The nanobody covered a patch of bacterial TsaE, a tRNA threonylcarbamoyladenosine biosynthesis protein, spanning its first strand, the following helix and loop, and its C-terminal region. This surface mixes aromatic and aliphatic side chains with lysines and glutamates.

Target: MLSVITKSEKETQKFAYEFAKKLNLEQLPVIIKLIGEVGSGKTTFTRGFLKFFNIENVRSPSFTIINEYNVNSLKIYHIDFYRLKGFEFENLGIDEILMRKAIIIIEWAQNVNLNFEKTIDIKFEILSENERKITIFF

Starting nanobody: QVQLVESGGGLVQPGGSLRLSCVDSRSFFGLPGANWYRQAPGKERELVAALTSGGSTNYADSVKGRFTISRDNAKNTVYLQMRDLKPEDTAVYYCNLDLGFLGATGPWGQGTQVTVSS

Predicted starting complex, target first:
């Protein structure tokens, strides 16, 4: 695992940008689980991550559940299970999305009963108003 | 849940050679850097060789000219080629990944024992 402390939203976004840059895109799907409480930096991280792919104006898809981005031939999914519980995801095609050759970023994955075989898990902890501890498990 | 596996250690006479391997079975990162460390009995773990993601290398003074770190990207494998081995090189050797700005990976493998015996 790998751990960092960031001292601003800008630092979290830069860390996320560099993380995206380091991913092995020859090994799709890449499933990334963002784990943390509300306001812990998950969406801030996602903004920095997607900026590497020249995607701007990113919002958490808490209402839409799934946002899809296309970057040339690469598909990126941003999924937010905040409003779902248990098996409520079954009518949304999530199982098929998880098998696609894509980058798949998931917030609130613990809310639903889904099994993942190979994921990068990123934990966000609030240390103070501006400080976050970001831990990557792979 | 071991993500890095070191191998290639063994018993060798002084002046001999060994090639250590470190395999990243998860392959989540492209072109990571790597570090080789060693820990001798009763001593602190020390950095032996480093390879940045950009390809730069750095070595501990005690191994310069004798050890070479390299990477085979197709195999997701980092190597430590050890030549002219000395008894003081006896240790357990460990690797980790270096992700540059992101830092180095925290989990170590089980290591591989190198024993240089007179």
């Amino acid at each position: 695992m790998l751990s960092v402390i960031t001292k601003s939203e800008k630092e979290t976004q830069k860390f996320a940008y560099e993380f995206a840059k380091k991913l092995n895109l020859e090994q799709l799907p890449v499933i990334i689980k963002l784990i943390g409480e509300v306001g812990s930096g998950k969406t801030t991280f996602t903004r920095g991550f997607l900026k590497f792919f020249n995607i701007e104006n990113v919002r958490s898809p808490s209402f839409t559940i799934i946002n899809e981005y296309n970057v040339n031939s690469l598909k990126i999914y941003h999924i937010d299970f905040y409003r779902l519980k248990g098996f409520e995801f079954e009518n949304l095609g999530i199982d098929e999305i998880l098998m696609r050759k894509a980058i798949i970023i998931i917030e609130w994955a613990q809310n639903v009963n889904l099994n993942f075989e190979k994921t990068i898990d990123i934990k966000f902890e609030i240390l103070s108003e501006n400080e976050r501890k970001i831990t990557i498990f792979f | 849940q071991v993500q890095l596996v070191e191998s290639g250690g063994g018993l060798v006479q002084p002046g001999g050679s060994l090639r250590l391997s470190c395999v990243d079975s998860r392959s989540f990162f492209g072109l990571p850097g790597a570090n080789w460390y060693r820990q001798a009995p009763g001593k602190e773990r020390e950095l032996v060789a480093a390879l940045t993601s950009g390809g730069s290398t750095n070595y501990a003074d005690s191994v310069k000219g004798r050890f070479t770190i390299s990477r085979d990207n197709a195999k997701n494998t980092v190597y430590l080629q050890m030549r002219d081995l000395k008894p003081e090189d006896t240790a357990v050797y460990y690797c980790n990944l270096d992700l540059g700005f992101l830092g180095a990976t925290g989990p170590w493998g089980q290591g591989t024992q190198v024993t240089v015996s007179s």

All structures and binding outcomes here were computed, and none was measured. Numbering is sequential along each chain, without an antibody scheme. Every swap is in the binder, and each variant was compared with the template, the best design up to that point.

Initially, the binder's CDR1 lay against the target's Asn24, Lys118, Ile120 and Phe138, while CDR3 covered the helix around Phe15 and Phe19.

## F28M+G106N

F28M+G106N was predicted to be tolerated, leaving the template unchanged. Phe28 had packed against the target's Lys118, Ile120 and Phe138, while Gly106 grazed its Met1. The variant had no reliable pose, so the tie could not be explained structurally.

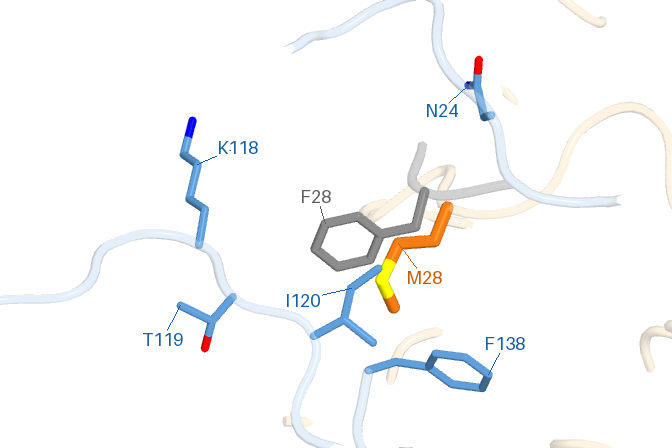
F28M (old side chain gray, new orange) is shown with target Asn24, Lys118, Ile120 and Phe138 (blue). These views use one predicted model apiece and draw its polar contacts as dashes; some don't hold up in repeat predictions, and the text doesn't count them.

## G100R+T105E

With G100R+T105E, predicted affinity was lower. Gly100 had made no consistent contact, but Thr105 had rested on the target's Phe138, where a carboxylate might be unwelcome. Without a dependable pose, neither swap could be singled out.

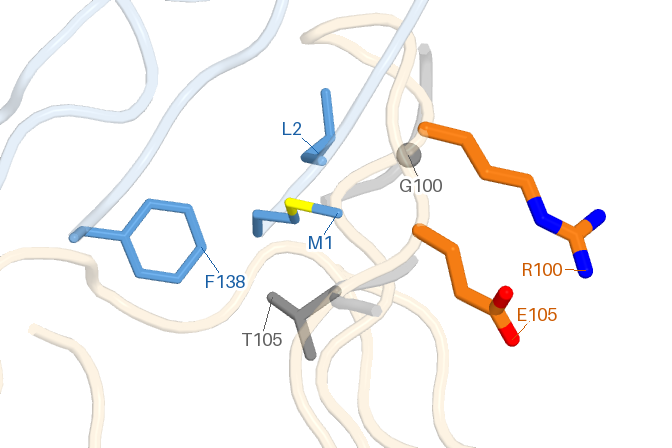
G100R+T105E is overlaid on the earlier pose near target Met1, Leu2 and Phe138.

## P32I+F101I

P32I+F101I greatly improved the modelled interface and became the template. Pro32 had lacked a steady partner, whereas Ile32 reached the target's Phe138, a natural match for a branched hydrocarbon. Position 101 exchanged the target's Lys14, Phe15 and Glu18 for Lys22.

The pose also shifted: backbone hydrogen bonds to the target's Asn24 from Ser27 and Phe28 gave way to one from Gly30, Ser27 bonded to target Lys118, and Leu31 met target Leu23. The gain may reflect this whole rearrangement.

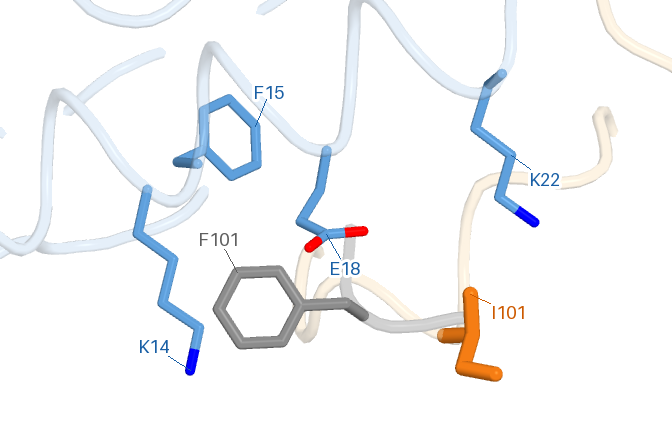
F101I is shown with target Lys14, Phe15, Glu18 and Lys22.

## L102M

L102M was predicted to be advantageous and was carried forward. Leucine had touched the target's Phe15, Glu18 and Phe19; methionine kept only Phe15, and the binder's Asp98 lost a backbone hydrogen bond to target Lys22. An unbranched, flexible chain may fit the helix more comfortably, though the contacts alone did not explain the gain.

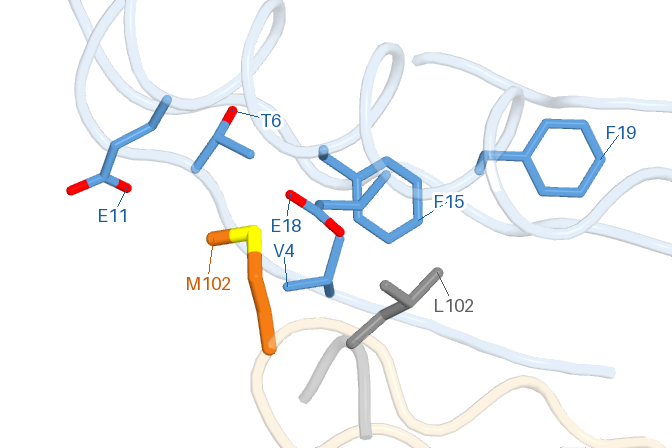
L102M is shown with target Glu11, Phe15, Glu18 and Phe19.

## R26Y

R26Y ranked lower. Both residues made a backbone hydrogen bond to the target's Lys118, so the contacts offered no explanation. Arginine's positive charge may simply suit the neighbourhood of target Glu117 better.

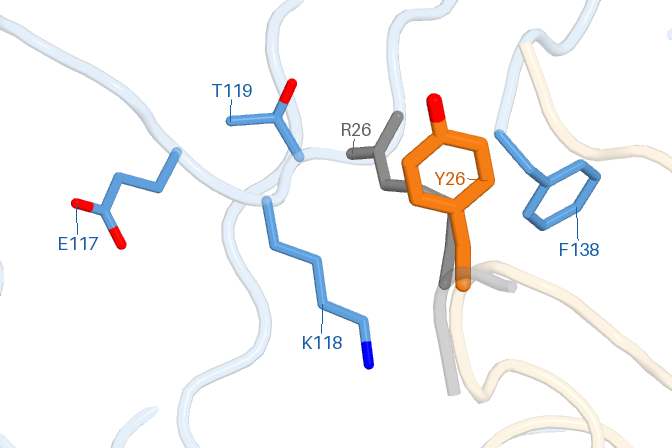
R26Y is shown with target Glu117, Lys118, Thr119 and Phe138.

## F28G+L31Y

The predicted effect of F28G+L31Y was negative. Gly28 only brushed the target's Phe138, giving up the ring's packing. Tyr31 reached target Ile120 and Phe138 but left Leu23 and Gln27. Backbone bonds from the binder's Val2 to Phe138, and from Arg26 and Ser27 to Lys118, also vanished. Tyrosine apparently could not compensate for the missing ring.

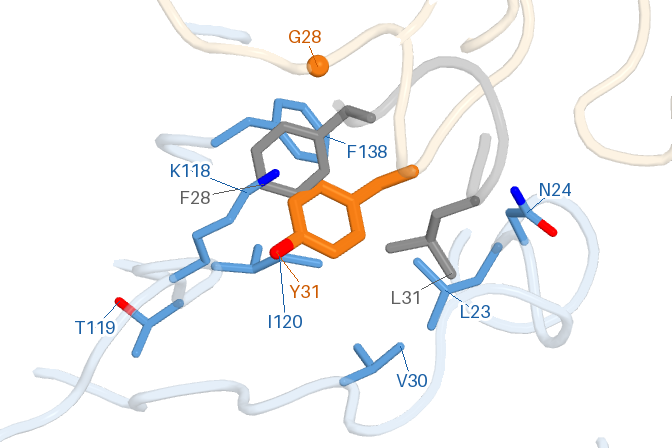
F28G+L31Y is shown with target Leu23, Val30, Lys118, Ile120 and Phe138.

## S27R+F28H+S53T

Under S27R+F28H+S53T, the modelled interface deteriorated sharply. Arg27 lost serine's backbone bond to the target's Lys118, perhaps through charge repulsion. The smaller, more polar His28 retained only target Phe138, and the binder's Val2 lost its backbone bond there. Thr53 preserved serine's contacts, making the CDR1 swaps the likelier cause.

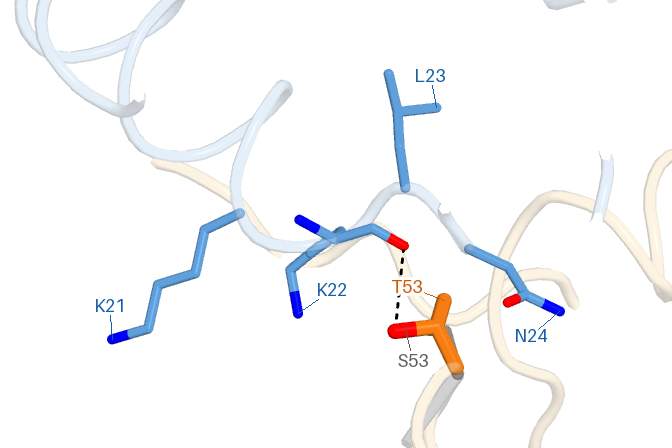
S53T is shown with target Lys22, Leu23 and Asn24.

## G30S+G106N

Predicted affinity fell with G30S+G106N. Ser30 kept the backbone bond to the target's Asn24 and added a hydrogen bond and packing with its Gln27. However, the binder's Leu31 lost that glutamine, and Arg26 lost its bond to target Lys118. Asn106 remained as peripheral as glycine. The new side chain at 30 may have displaced its neighbours.

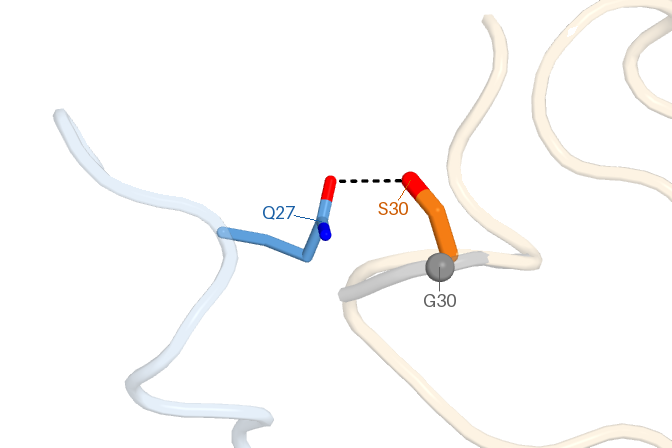
G30S is shown with target Gln27.

## G30D

G30D was predicted to be damaging. Aspartate also preserved the bond to the target's Asn24 and touched its Gln27, with no contact lost. Together with the serine variant, this suggested that the loop prefers glycine's small size or backbone freedom.

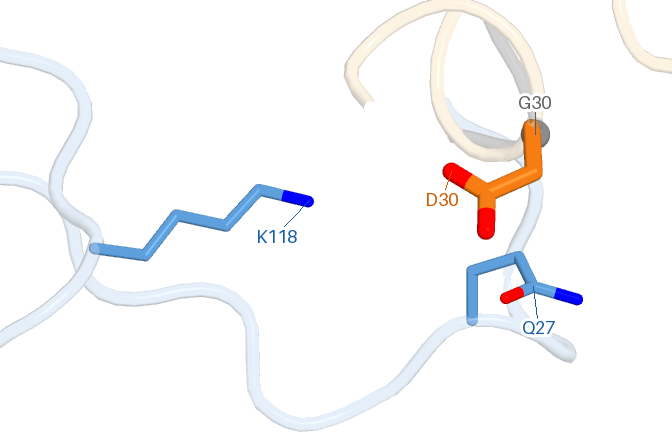
G30D is shown with target Gln27 and Lys118.

## L31I+M102L

L31I+M102L lowered predicted affinity. Ile31 kept its backbone bond to the target's Asn24 but lost leucine's packing on Leu23, Gln27 and Val30, plausibly because it branches closer to the backbone. Leu102 touched more of the helix than methionine had, but this reversed an earlier gain, so both swaps may have contributed.

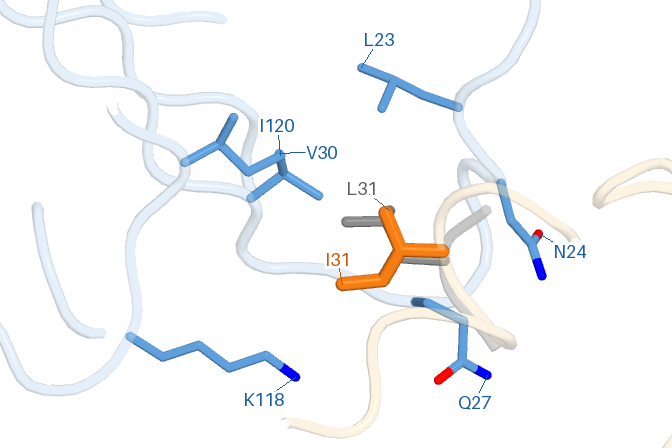
L31I is shown with target Leu23, Asn24, Gln27 and Val30.

## S27D+F28W+G100R

S27D+F28W+G100R ranked higher and became the template. Asp27 kept the backbone bond to the target's Lys118 while placing a complementary charge nearby. The broader ring of Trp28 added target Thr119 to phenylalanine's partners. Arg100 put a like charge near target Lys22, which glycine had only grazed. The CDR1 swaps seem the more plausible source of the gain, but none was isolated.

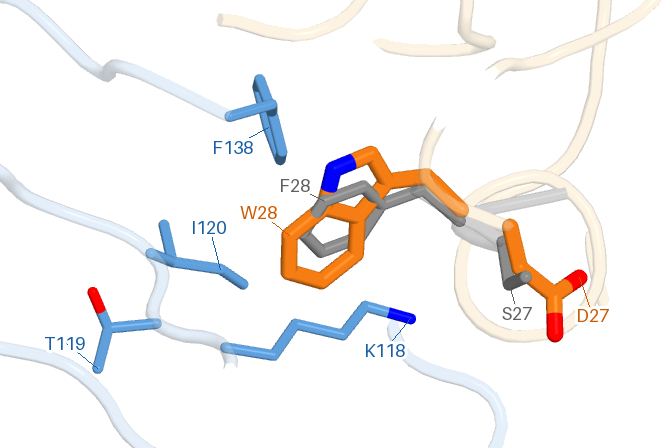
S27D+F28W is shown with target Lys118, Thr119, Ile120 and Phe138.

## R26D+S53Q+G106I

R26D+S53Q+G106I had a strongly negative predicted effect. In the template, Arg26 bonded to the backbone of the target's Glu117 and to Lys118; Asp26 held neither. Gln53 leaned on target Lys22 but lost serine's bond to that residue's backbone and its contact with Asn24. Ile106 gained packing on target Leu2, apparently too little to offset the lost bonds and reduced CDR1 packing.

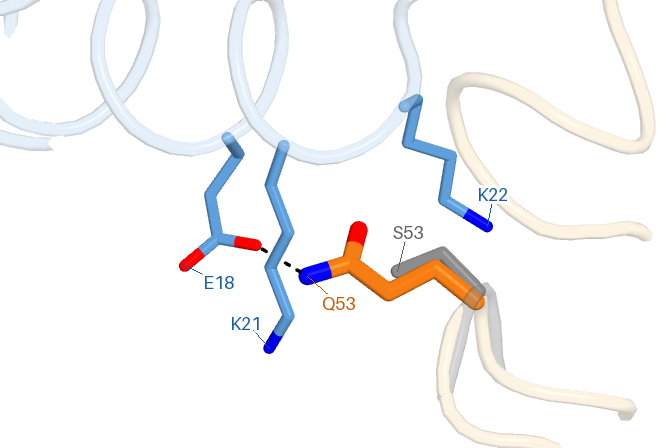
S53Q is shown near target Glu18, Lys21 and Lys22, with the old binder overlaid on the new pose.

## D27E+L31N

Predicted affinity was far lower for D27E+L31N, and no trustworthy pose emerged. Asp27 had bonded to the target's Lys118, and Leu31 had nestled against its Leu23, Gln27 and Val30. Glutamate conserves the charge, so putting polar asparagine on that largely hydrophobic patch seems the likelier problem.

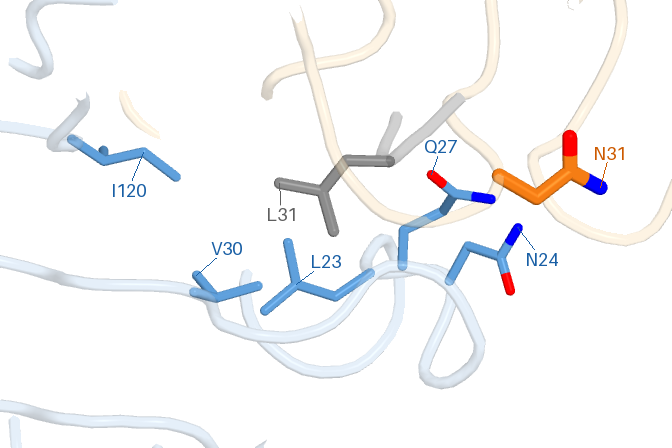
L31N is overlaid on the earlier pose near target Leu23, Asn24, Gln27 and Val30.

## D98L+T105I

D98L+T105I ranked much lower. The template's Asp98 formed a salt bridge with the target's Lys22, which leucine cannot make, while Thr105 only skimmed target Met1 and Leu2. Losing the bridge may explain the drop, although the variant's pose was uncertain.

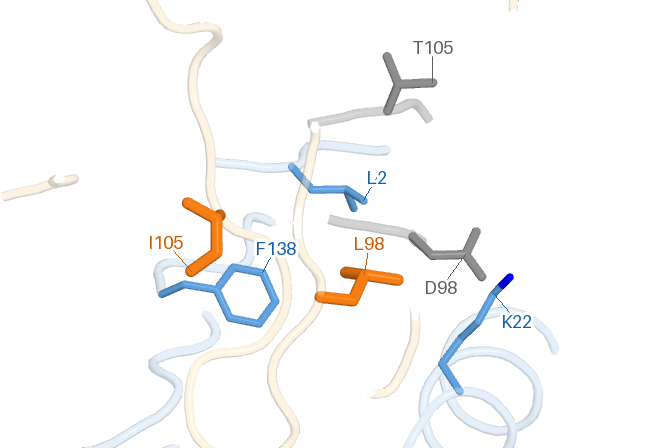
D98L+T105I is overlaid on the earlier pose near target Leu2, Lys22 and Phe138.

## S53K+I101M+T105S

S53K+I101M+T105S was predicted to be severely damaging. Lys53 introduced positive charge where serine had bonded to the backbone of the target's Lys22. Met101 replaced an isoleucine that by now packed on target Phe15, Glu18, Phe19 and Lys22, while position 105 had been marginal. Repulsion or poorer packing could be responsible, but no reliable pose distinguished them.

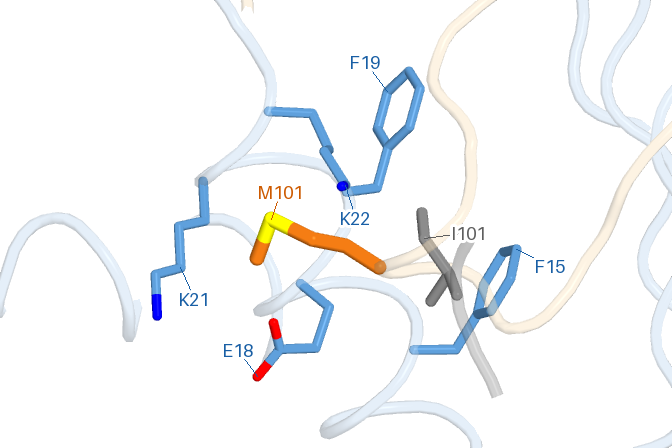
I101M is overlaid on the earlier pose near target Phe15, Glu18, Phe19 and Lys22.

## S53D+I101G

The modelled interface deteriorated greatly with S53D+I101G. Asp53 still touched the target's Asn24 but lost the bond to its Lys22 backbone, as expected for a side chain unable to donate one. Gly101 gave up all of isoleucine's helix packing. New backbone bonds from the binder's Asp98 and Arg100 to Lys22 apparently could not make up the loss.

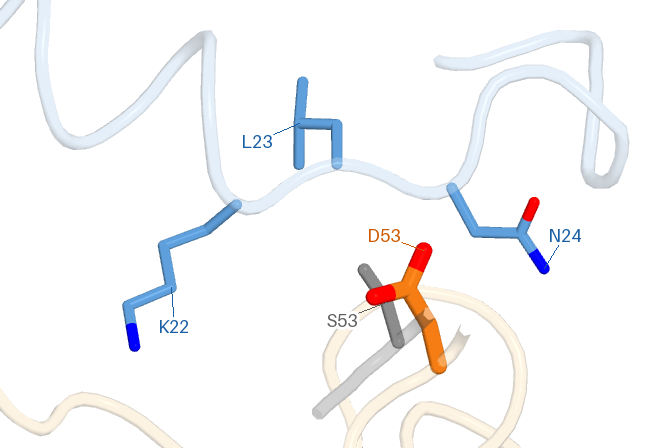
S53D is shown with target Lys22, Leu23 and Asn24.

## W28D

W28D alone cut predicted affinity sharply and left the pose unresolved. Tryptophan had covered the target's Lys118, Thr119, Ile120 and Phe138. A small carboxylate cannot replace that surface, even beside a lysine, which suggests that this site needs nonpolar bulk.

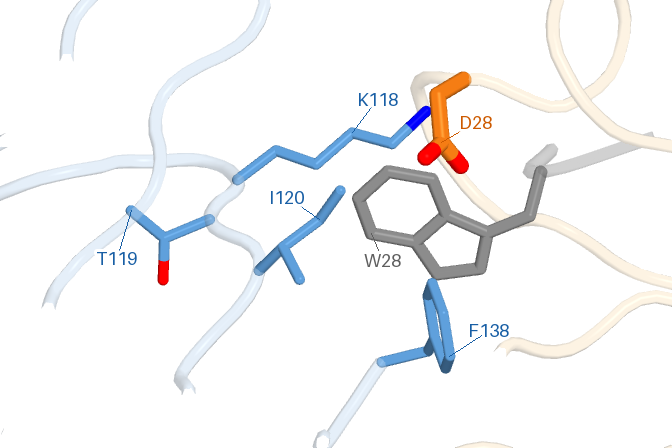
W28D is overlaid on the earlier pose near target Lys118, Thr119, Ile120 and Phe138.

## R100G+I101F+M102P

R100G+I101F+M102P ranked far lower. Gly100 removed the like charge near the target's Lys22, and Phe101 added target Leu2 to isoleucine's partners. Pro102, however, abandoned methionine's contacts with target Glu11, Lys14 and Phe15, and the binder's Ile32 and Leu99 lost Leu23 and Phe19, respectively. Proline may have distorted CDR3, though its effect was not isolated.

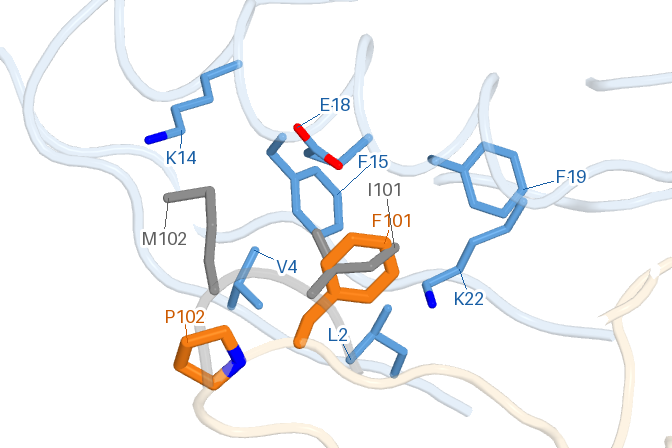
I101F+M102P is shown with target Leu2, Lys14, Phe15, Glu18, Phe19 and Lys22.

## The final design

The best design carried S27D+F28W+P32I+G100R+F101I+L102M. It ranked far above the start, with a confidently modelled interface.

Final nanobody: QVQLVESGGGLVQPGGSLRLSCVDSRDWFGLIGANWYRQAPGKERELVAALTSGGSTNYADSVKGRFTISRDNAKNTVYLQMRDLKPEDTAVYYCNLDLRIMGATGPWGQGTQVTVSS

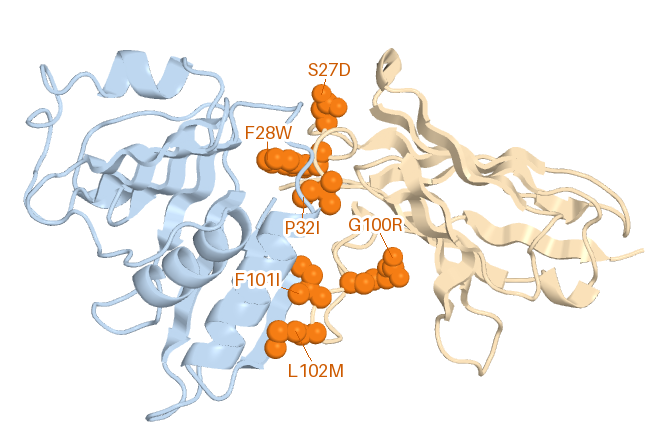
The final complex shows the target in pale blue, the binder in pale orange and side chains changed from the start as orange spheres.

The predictions favored hydrophobic packing from two loops. In CDR1, that meant a large aromatic at 28 over the target's Lys118, Ile120 and Phe138, leucine at 31 against its Leu23 and Val30, and isoleucine at 32 against Leu23 and Phe138. In CDR3, Ile101 and a flexible Met102 covered the target helix, with Leu99 bridging target Leu2, Phe19 and Phe138.

Around this core, they favored Arg26 and Asp27 beside the target's Lys118, glycine at 30, and both a small hydroxyl at 53 and an aspartate at 98 to engage the target's Lys22. The value of Arg100 remained unclear.

They argued against small or polar residues at 28 and 31, side chains at 30, charged or long residues at 53, glycine at 101 and proline at 102. Much of this came from combined swaps; the single-swap evidence concerned positions 26, 28, 30 and 102.